Shaping an antibody around a lysine on PputGB1_4855

A lysine sits on a loop just past a helix in the UPF0250 protein PputGB1_4855 from Pseudomonas putida, our target. The starting binder, an antibody Fv, meets it with aromatic rings and a glutamate, while other parts of its binding loops reach the helix and a set of acidic residues. All structures and binding effects described here, however plausible, are computed predictions and have not been measured.

Target sequence: MSEPDVKSHKIEFPCDDYPIKVIGDTVVGFKDTVIEILSKHAKVDLSTLAERQSKEGKYTTVQLHIVAESENQLHDINSALRATGIVKMVL

Starting antibody: VH: QVQLVQSGAEVKKPGSSVKVSCKASGGTVSSEFISWVRQAPGQGLEYLGYIAIESGNKRYNQKFKGRVTITADKSTSTAYMELSSLRSEDTAVYYCARESQLSSDNSGLDYWGQGTMVTVSS VL: DVVMTQSPLSLPVTLGQPASISCRSSQSLLNRRGSTSLYWFQQRPGQSPRRLIYKVSNRASGVPDRFSGSGSGTDFTLKISRVEAEDVGVYYCMQDKSNLATFGQGTKLEIK

Here is the predicted structure of the unmutated complex.
């Protein structure tokens, strides 16, 4: 998957309020890892940070808004997040 | 602590190009964004664009329509701004400024370079 | 483009008296989650700009408490409760909510 879970191929760039949702294993430092990776690639709005766990606590979802500059940027973000080994889905 | 040191003043002829450097030191470079801002004599501040040092992701003010190129060398923590097809209206002090993405109290342009005067005259 | 309009553009003030600078944006700076990316900068004569206030009302490190920011939506204010000689300079508001940061025209504060 070369880009976040997008049902339309009509993302207009730049998008200054792009929501990104990252779901992965509930481990110590999951949130900090996601924020660190996103912050290397994009301007992030930390005030938009939300964190949730699944009903049984097995998975954690981190959501933030970023400035999305291009499809290549989103692809690189997805690749970096998946390379952690603790991310299951990027939406 | 955090320091941004820019290259020296330049005098250029119309139609030429200028490349200004900005070396960052004393901080956590991997999440640093470097912005470029200019100020014509007696005038206000005008934003040119930014670059994320680590990833190379960048953005330009469309008003310059391809005249501005922003690059970075992450191995030296140095950002560059090049302005081509210079005109007298481009005479200004060019500043670089930093924003860290890892702390909310570093939001906005929290550290600025000393400025680089670029004079465009025949 | 988000246009930032400051008033006044020139502000002569007597030492020890308060000063107030207004900044208006052409669009609301409030994002959907309640955050507002509005900043204030001071530029003393011959110096680079310095961040005073981030996110409307938060003073940057080392900024005296006589500086305060307020406002919401499209209307913002920087106040100096008691002007001191070192406050001479030009003050800029800046937004960075949308695609690119834009600055107000600047307000020149002088001691009369």
């Amino acid at each position: 998957m070369s880009e976040p879970d997008v049902k339309s191929h009509k993302i207009e760039f730049p998008c200054d309020d792009y929501p990104i949702k990252v779901i992965g294993d509930t481990v110590v430092g999951f949130k900090d890892t996601v924020i660190e990776i996103l912050s290397k690639h994009a301007k992030v709005d930390l005030s938009t940070l939300a964190e949730r766990q699944s009903k049984e606590g097995k998975y954690t979802t981190v959501q933030l808004h970023i400035v999305a500059e291009s499809e290549n940027q989103l692809h690189d973000i997805n690749s970096a997040l998946r390379a952690t080994g603790i991310v299951k889905m990027v939406l | 602590q955090v320091q941004l040191v820019q290259s020296g003043a330049e005098v250029k002829k119309p139609g030429s190009s200028v490349k200004v450097s900005c070396k960052a030191s004393g901080g956590t470079v991997s999440s640093e964004f470097i912005s470029w801002v200019r100020q014509a004599p007696g005038q206000g501040l005008e934003y040119l664009g930014y670059i994320a040092i680590e990833s190379g992701n960048k953005r330009y003010n469309q008003k310059f329509k391809g005249r501005v190129t922003i690059t970075a060398d992450k191995s030296t923590s140095t950002a560059y701004m090049e302005l081509s097809s210079l005109r007298s209206e481009d005479t200004a002090v060019y500043y670089c400024a930093r924003e860290s993405q890892l702390s909310s109290d570093n939001s906005g342009l929290d550290y600025w370079g000393q400025g680089t005067m670029v004079t465009v005259s025949s | 483009d988000v246009v930032m309009t400051q008033s006044p553009l020139s502000l002569p003030v007597t030492l020890g008296q308060p000063a107030s600078i207004s900044c208006r944006s052409s669009q609301s700076l409030l994002n959907r989650r309640g955050s507002t990316s509005l900043y204030w900068f001071q530029q003393r004569p011959g110096q680079s700009p310095r961040r005073l206030i981030y996110k409307v009302s938060n003073r940057a490190s080392g900024v005296p408490d006589r500086f305060s920011g307020s406002g919401s939506g499209t209307d913002f204010t920087l106040k100096i409760s008691r002007v001191e000689a070192e406050d001479v300079g030009v003050y800029y508001c800046m937004q960075d909510k949308s695609n690119l940061a834009t600055f107000g025209q600047g307000t020149k504060l002088e001691i009369k």

Numbering runs sequentially along each chain, with no antibody scheme applied, which makes the lysine target Lys43. Heavy-chain and light-chain residues always belong to the antibody. Each mutant is built on and compared with the template, the best design so far.

Heavy-chain L102W enlarges a CDR-H3 leucine that rests against target Ser39. Under this substitution, the interface is predicted to become neither stronger nor weaker, so the template stays. The tryptophan lies against target Glu36 instead, apparently trading one helix contact for another of similar worth.

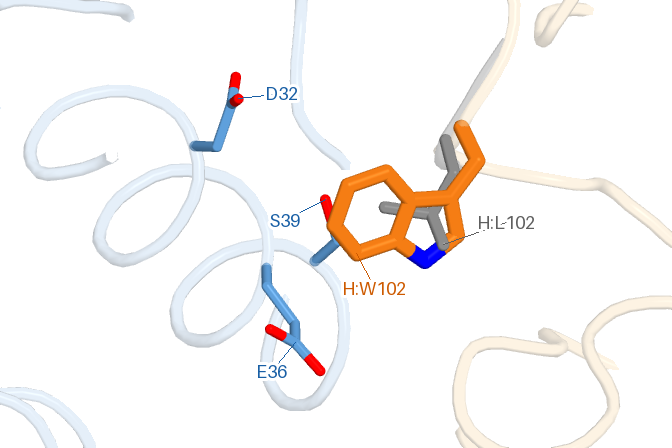
Heavy-chain L102W beside target Asp32, Glu36 and Ser39, with the old side chain in gray, the new one in orange and target residues in blue. The close-ups each come from a single predicted structure, whose polar contacts are dashed; the text follows the consensus of the predictions, so the two can differ.

Light-chain R32K + S35N alters CDR-L1, where Arg32 forms a salt bridge with target Asp17 and Ser35 grazes target Ser47. When the pair is modeled, the complex is stabilized, and this mutant becomes the template. Lys32 only brushes Asp17, and Asn35 stays at the fringe of Ser47. These contacts do not explain the gain, and neither substitution can be credited alone.

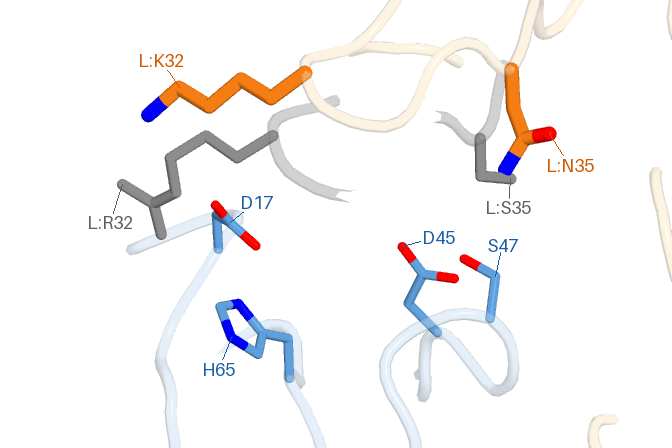
Light-chain R32K + S35N with target Asp17, Asp45, Ser47 and His65.

Heavy-chain L102E puts an acid in place of the leucine lying on target Ser39. Predicted binding is weaker, and the leucine stays. Glu102 finds no lasting partner, and heavy-chain Ser31 loses its hydrogen bond to Ser39, although heavy-chain Gln101 gains bonds to the target backbone. Since tryptophan is tolerated here, the trouble may be a negative charge near target Glu36.

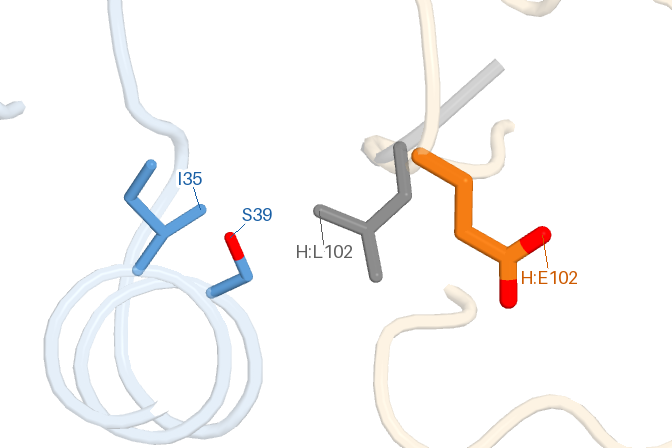
Heavy-chain L102E with target Ile35 and Ser39.

Heavy-chain S31L + A52V replaces a CDR-H1 serine that hydrogen-bonds to target Ser39 and a CDR-H2 alanine that just reaches target Lys40. Relative to the template, the pair seems in the model to strongly disfavor complex formation, and it is dropped. No reliable bound arrangement emerges. The lost hydroxyl or added bulk against the helix could be responsible.

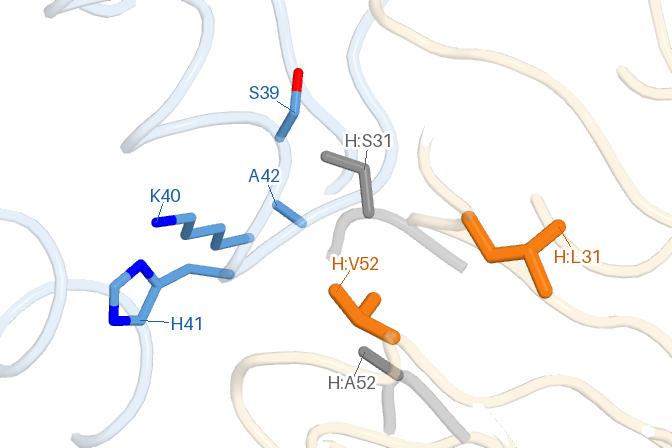
Heavy-chain S31L + A52V with target Ser39, Lys40, His41 and Ala42.

Heavy-chain Y50V shrinks a CDR-H2 tyrosine that lies against target Lys43 and hydrogen-bonds to target Glu69. In this mutant, the predicted interaction is greatly weakened, so Tyr50 remains. The antibody cannot be placed with confidence. Valine has neither the ring's reach nor its hydroxyl, so it probably fails at both jobs.

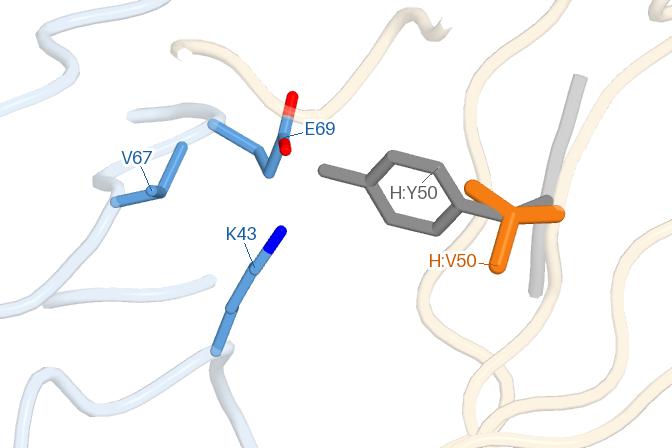
Heavy-chain Y50V with target Lys43, Val67 and Glu69.

Heavy-chain Q101D changes a CDR-H3 glutamine that nestles against target Ser39 and Lys43 and hydrogen-bonds to the backbone of target Val44. In this mutant, the association is expected to be far weaker than in the template, which stands. The binding geometry is uncertain. Aspartate is shorter and cannot donate hydrogen bonds from its charged side chain, which likely suits this stretch of backbone poorly.

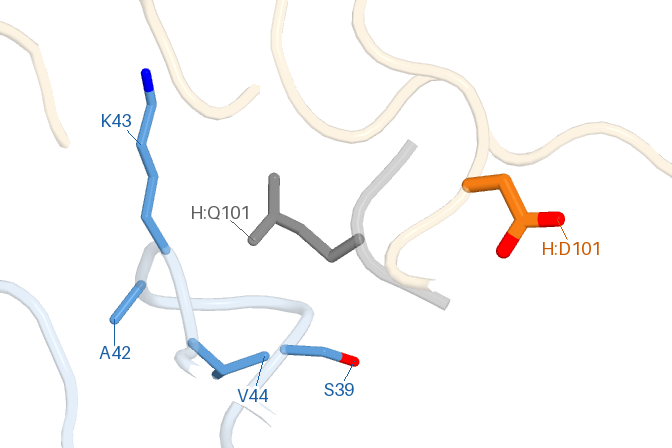
Heavy-chain Q101D laid onto the template's pose, with target Ser39, Ala42, Lys43 and Val44.

Light-chain K32R + D96E restores arginine where Lys32 skims target Asp17, and lengthens a CDR-L3 aspartate with no consistent target contact. Under these substitutions, the interface is predicted to become weaker, and neither is kept. Yet Arg32 forms a salt bridge with Asp17, and Glu96 with target Lys43. The cost may lie in the heavy chain, where Tyr50 comes off Lys43, Arg59 loses a salt bridge to target Asp16, and Leu102 leaves target Ser39. New charge pairs need not repay what they displace.

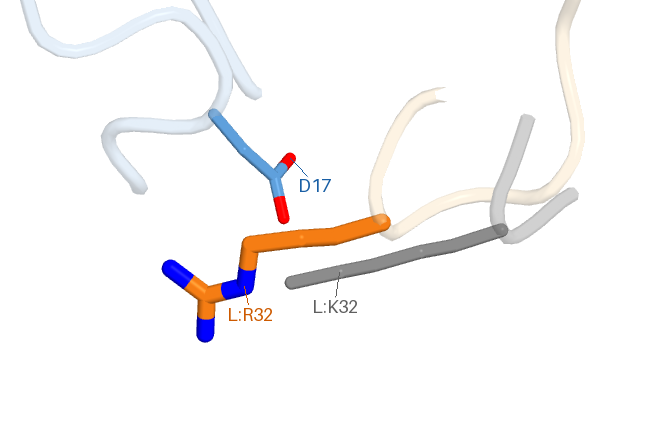
Light-chain K32R with target Asp17.

Light-chain R33K + S98L changes a CDR-L1 arginine that pairs with target Asp17, rests on target Thr48 and His65, and hydrogen-bonds to that histidine. Ser98, in CDR-L3, scarcely meets target Asp16. When the pair is modeled, the complex is destabilized, and the template holds. Leu98 settles against Asp16, while Lys33 keeps the packing but loses the salt bridge and hydrogen bond. Positive charge alone may not replace arginine's broad guanidinium group, though the leucine could share the blame.

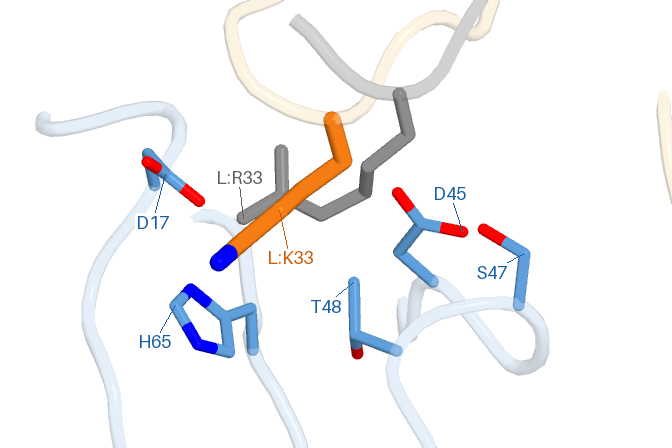
Light-chain R33K with target Asp17, Asp45, Thr48 and His65.

Light-chain R33L changes only that arginine, with its links to target Asp17, Thr48 and His65. Computed binding is weaker, so Arg33 stays. Leucine still covers Thr48 and His65 but makes none of the polar bonds, and heavy-chain Leu102 slips off target Ser39. Packing alone appears insufficient here.

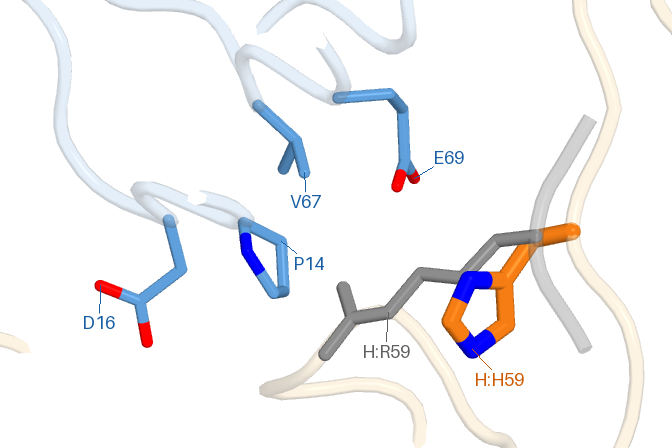
Heavy-chain R59H with target Pro14, Asp16, Val67 and Glu69.

That close-up aside, the order of events matters: just before R33L, the same template receives heavy-chain S30F + R59H. Ser30, in CDR-H1, touches target Lys40, while Arg59, in CDR-H2, lies along target Pro14 and Glu69 and pairs with target Asp16. Relative to the template, the pair is predicted to strongly disfavor complex formation, and it is discarded. No dependable structure results. A shorter, mostly neutral histidine probably serves the acidic patch badly, but the bulky phenylalanine may also interfere.

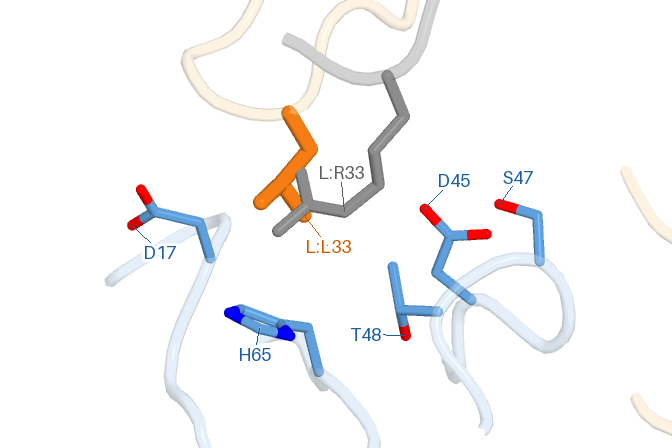
Light-chain R33L with target Asp17, Asp45, Thr48 and His65.

Heavy-chain E54Q neutralizes a CDR-H2 glutamate lying against target Lys40. In this mutant, the predicted interaction is weakened, and Glu54 is retained. Glutamine still touches Lys40, but the hydrogen bond from heavy-chain Ser31 and the packing from heavy-chain Leu102, both with target Ser39, disappear. The acid may attract the lysine even without a salt bridge.

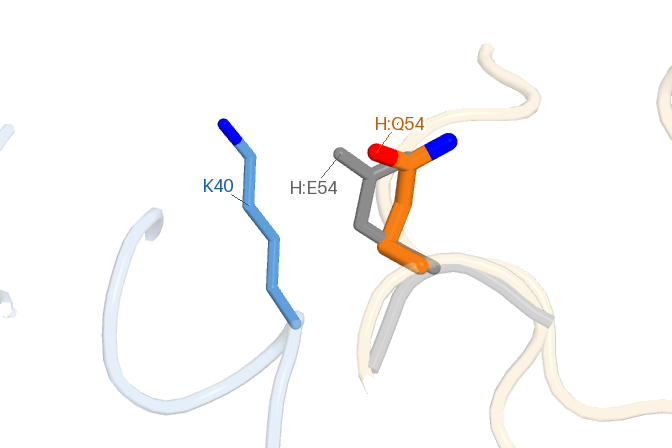
Heavy-chain E54Q with target Lys40.

Heavy-chain E32D + E99Y shortens a CDR-H1 acid with no regular target partner and replaces the CDR-H3 glutamate paired with target Lys43. In this mutant, the association is expected to be stronger than in the template, and both substitutions carry forward. Asp32 remains out of contact, while Tyr99 lies against Lys43. Light-chain Asp96 takes over the salt bridge, and heavy-chain Gln101 adds hydrogen bonds to the backbone of target Ser39 and Ala42. The lysine plausibly benefits from aromatic cover while keeping a countercharge, although the tyrosine is not tested alone.

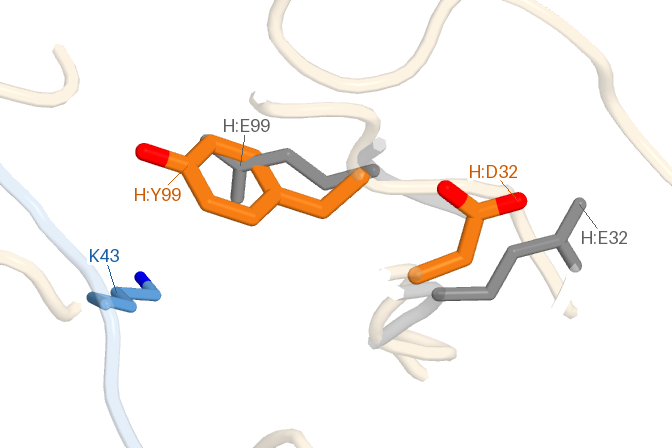
Heavy-chain E32D + E99Y with target Lys43.

Heavy-chain Q101L removes the amide now bonded to the backbone of target Ser39, Ala42 and Val44. Under this substitution, the interface is predicted to become much weaker, and the glutamine stays. The model settles on no convincing complex. With both leucine and aspartate faring badly, the position seems to need an amide that can donate and accept hydrogen bonds.

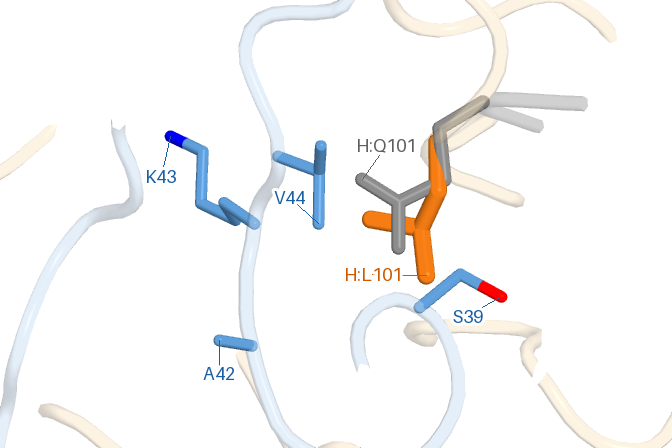
Heavy-chain Q101L with target Ser39, Ala42, Lys43 and Val44.

Heavy-chain S55P + light-chain R33Q changes a CDR-H2 serine that bonds to the backbone of target Lys40 and touches target His41, along with the arginine that currently rests on target Thr48 and bonds to target His65. When the pair is modeled, the complex is sharply destabilized, and the template stands. Pro55 sits against Lys40 and His41, and Gln33 against Thr48, but neither keeps its predecessor's hydrogen bond. Either loss could matter, as could proline's constraint on the loop.

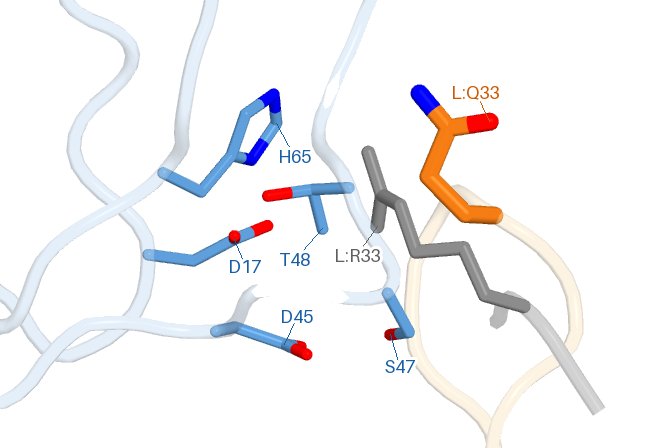
Light-chain R33Q with target Asp17, Asp45, Thr48 and His65.

Heavy-chain S104D + light-chain N35K adds charges at a CDR-H3 serine with no stable target contact and at the asparagine now hydrogen-bonded to target Ser47. Predicted binding is weaker, so both are left behind. Asp104 finds no partner, and Lys35 only grazes Ser47. The missing hydrogen bond is a possible cause, though the new acid cannot be excluded.

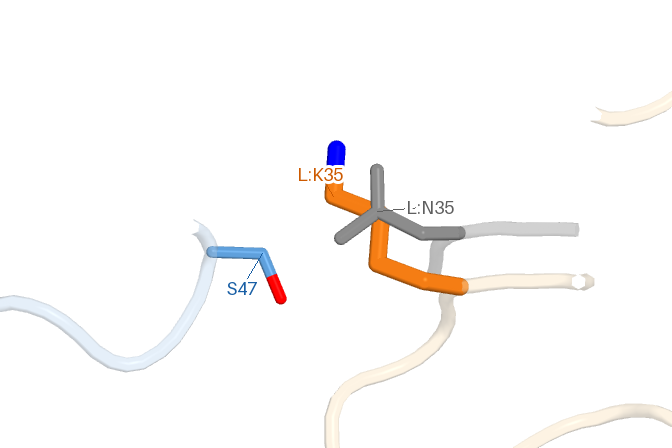
Light-chain N35K with target Ser47.

Heavy-chain Y50Q + light-chain N31Q replaces the tyrosine spanning target Lys43 and Glu69, and lengthens a CDR-L1 asparagine at the edge of target Asp45. Relative to the template, the pair seems in the model to heavily disfavor complex formation, and it is dropped. Gln50 hardly reaches Lys43, Gln31 has no lasting contact, and light-chain Asn35 loses its bond to target Ser47. As with valine, losing the tyrosine is a likely cost.

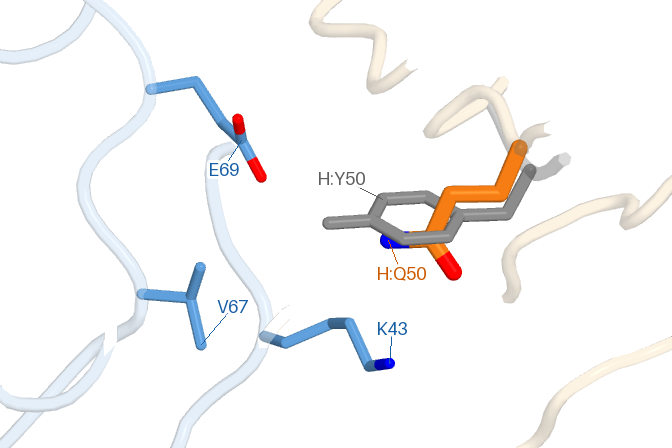
Heavy-chain Y50Q with target Lys43, Val67 and Glu69.

Light-chain N31Q now comes alone, at the same asparagine beside target Asp45. In this mutant, the computed interaction is weakened, and Asn31 stays. Gln31 does hydrogen-bond to Asp45, but light-chain Arg33 shifts to target Ser47 and gives up its bond to target His65, perhaps a poor exchange. The milder decline suggests that heavy-chain Y50Q adds to the damage in the preceding pair.

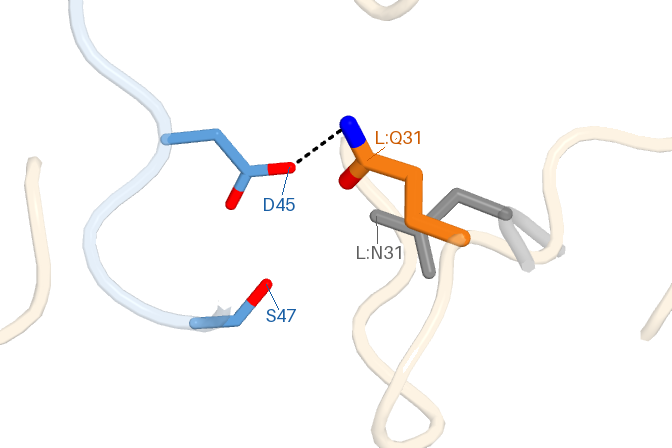
Light-chain N31Q with target Asp45 and Ser47.

Heavy-chain S31N gives an amide to the CDR-H1 position that touches and hydrogen-bonds to target Ser39. In this mutant, the association is predicted to be stronger than in the template, which it replaces. Asn31 keeps the Ser39 bond, adds one to the backbone of target Glu36 and leans on target Lys40. Heavy-chain Arg59 also gains a salt bridge with target Glu69. A slightly longer polar side chain seems to engage more of the helix.

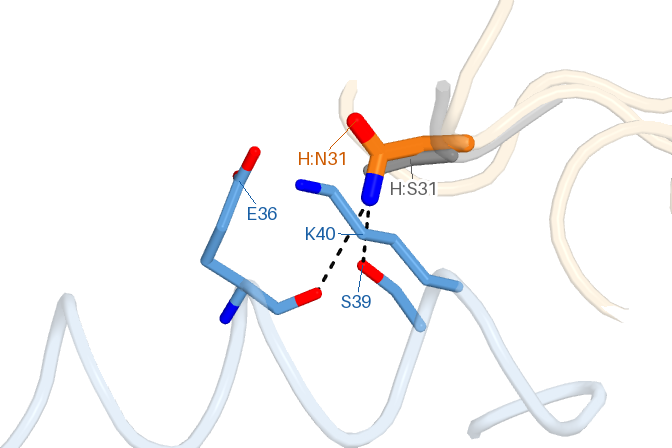
Heavy-chain S31N with target Glu36, Ser39 and Lys40.

That mutant is the best design overall, carrying heavy-chain S31N + E32D + E99Y and light-chain R32K + S35N. Its predicted binding is far better than that of the starting antibody, with moderate confidence in the modeled interface.

Final antibody: VH: QVQLVQSGAEVKKPGSSVKVSCKASGGTVSNDFISWVRQAPGQGLEYLGYIAIESGNKRYNQKFKGRVTITADKSTSTAYMELSSLRSEDTAVYYCARYSQLSSDNSGLDYWGQGTMVTVSS VL: DVVMTQSPLSLPVTLGQPASISCRSSQSLLNKRGNTSLYWFQQRPGQSPRRLIYKVSNRASGVPDRFSGSGSGTDFTLKISRVEAEDVGVYYCMQDKSNLATFGQGTKLEIK

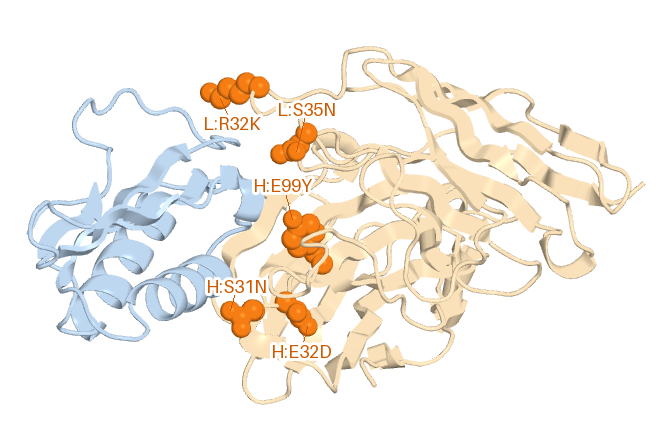
The whole final complex, with the target in pale blue, the antibody in pale orange and side chains that differ from the start as orange spheres.

The predictions favor a binder that surrounds target Lys43 with aromatic rings, here heavy-chain Phe33, Tyr50 and Tyr99, with Tyr50 also bonding to target Glu69. Along the helix and the following loop, they favor neutral polar side chains that hydrogen-bond to the target backbone: heavy-chain Gln101 and Asn31 have the most direct support, alongside Ser55 and Asn57. Heavy-chain position 54 prefers an acid near target Lys40, and position 102 accepts leucine or tryptophan. The target's acidic residues are met by heavy-chain Arg59 and light-chain Lys32 and Arg33, with asparagines suiting light-chain positions 31 and 35.

The same predictions argue against shrinking heavy-chain Tyr50, removing the amide of heavy-chain Gln101, placing an acid at heavy-chain position 102 or replacing light-chain Arg33. They also discourage adding a salt bridge or hydrogen bond at the expense of neighboring contacts.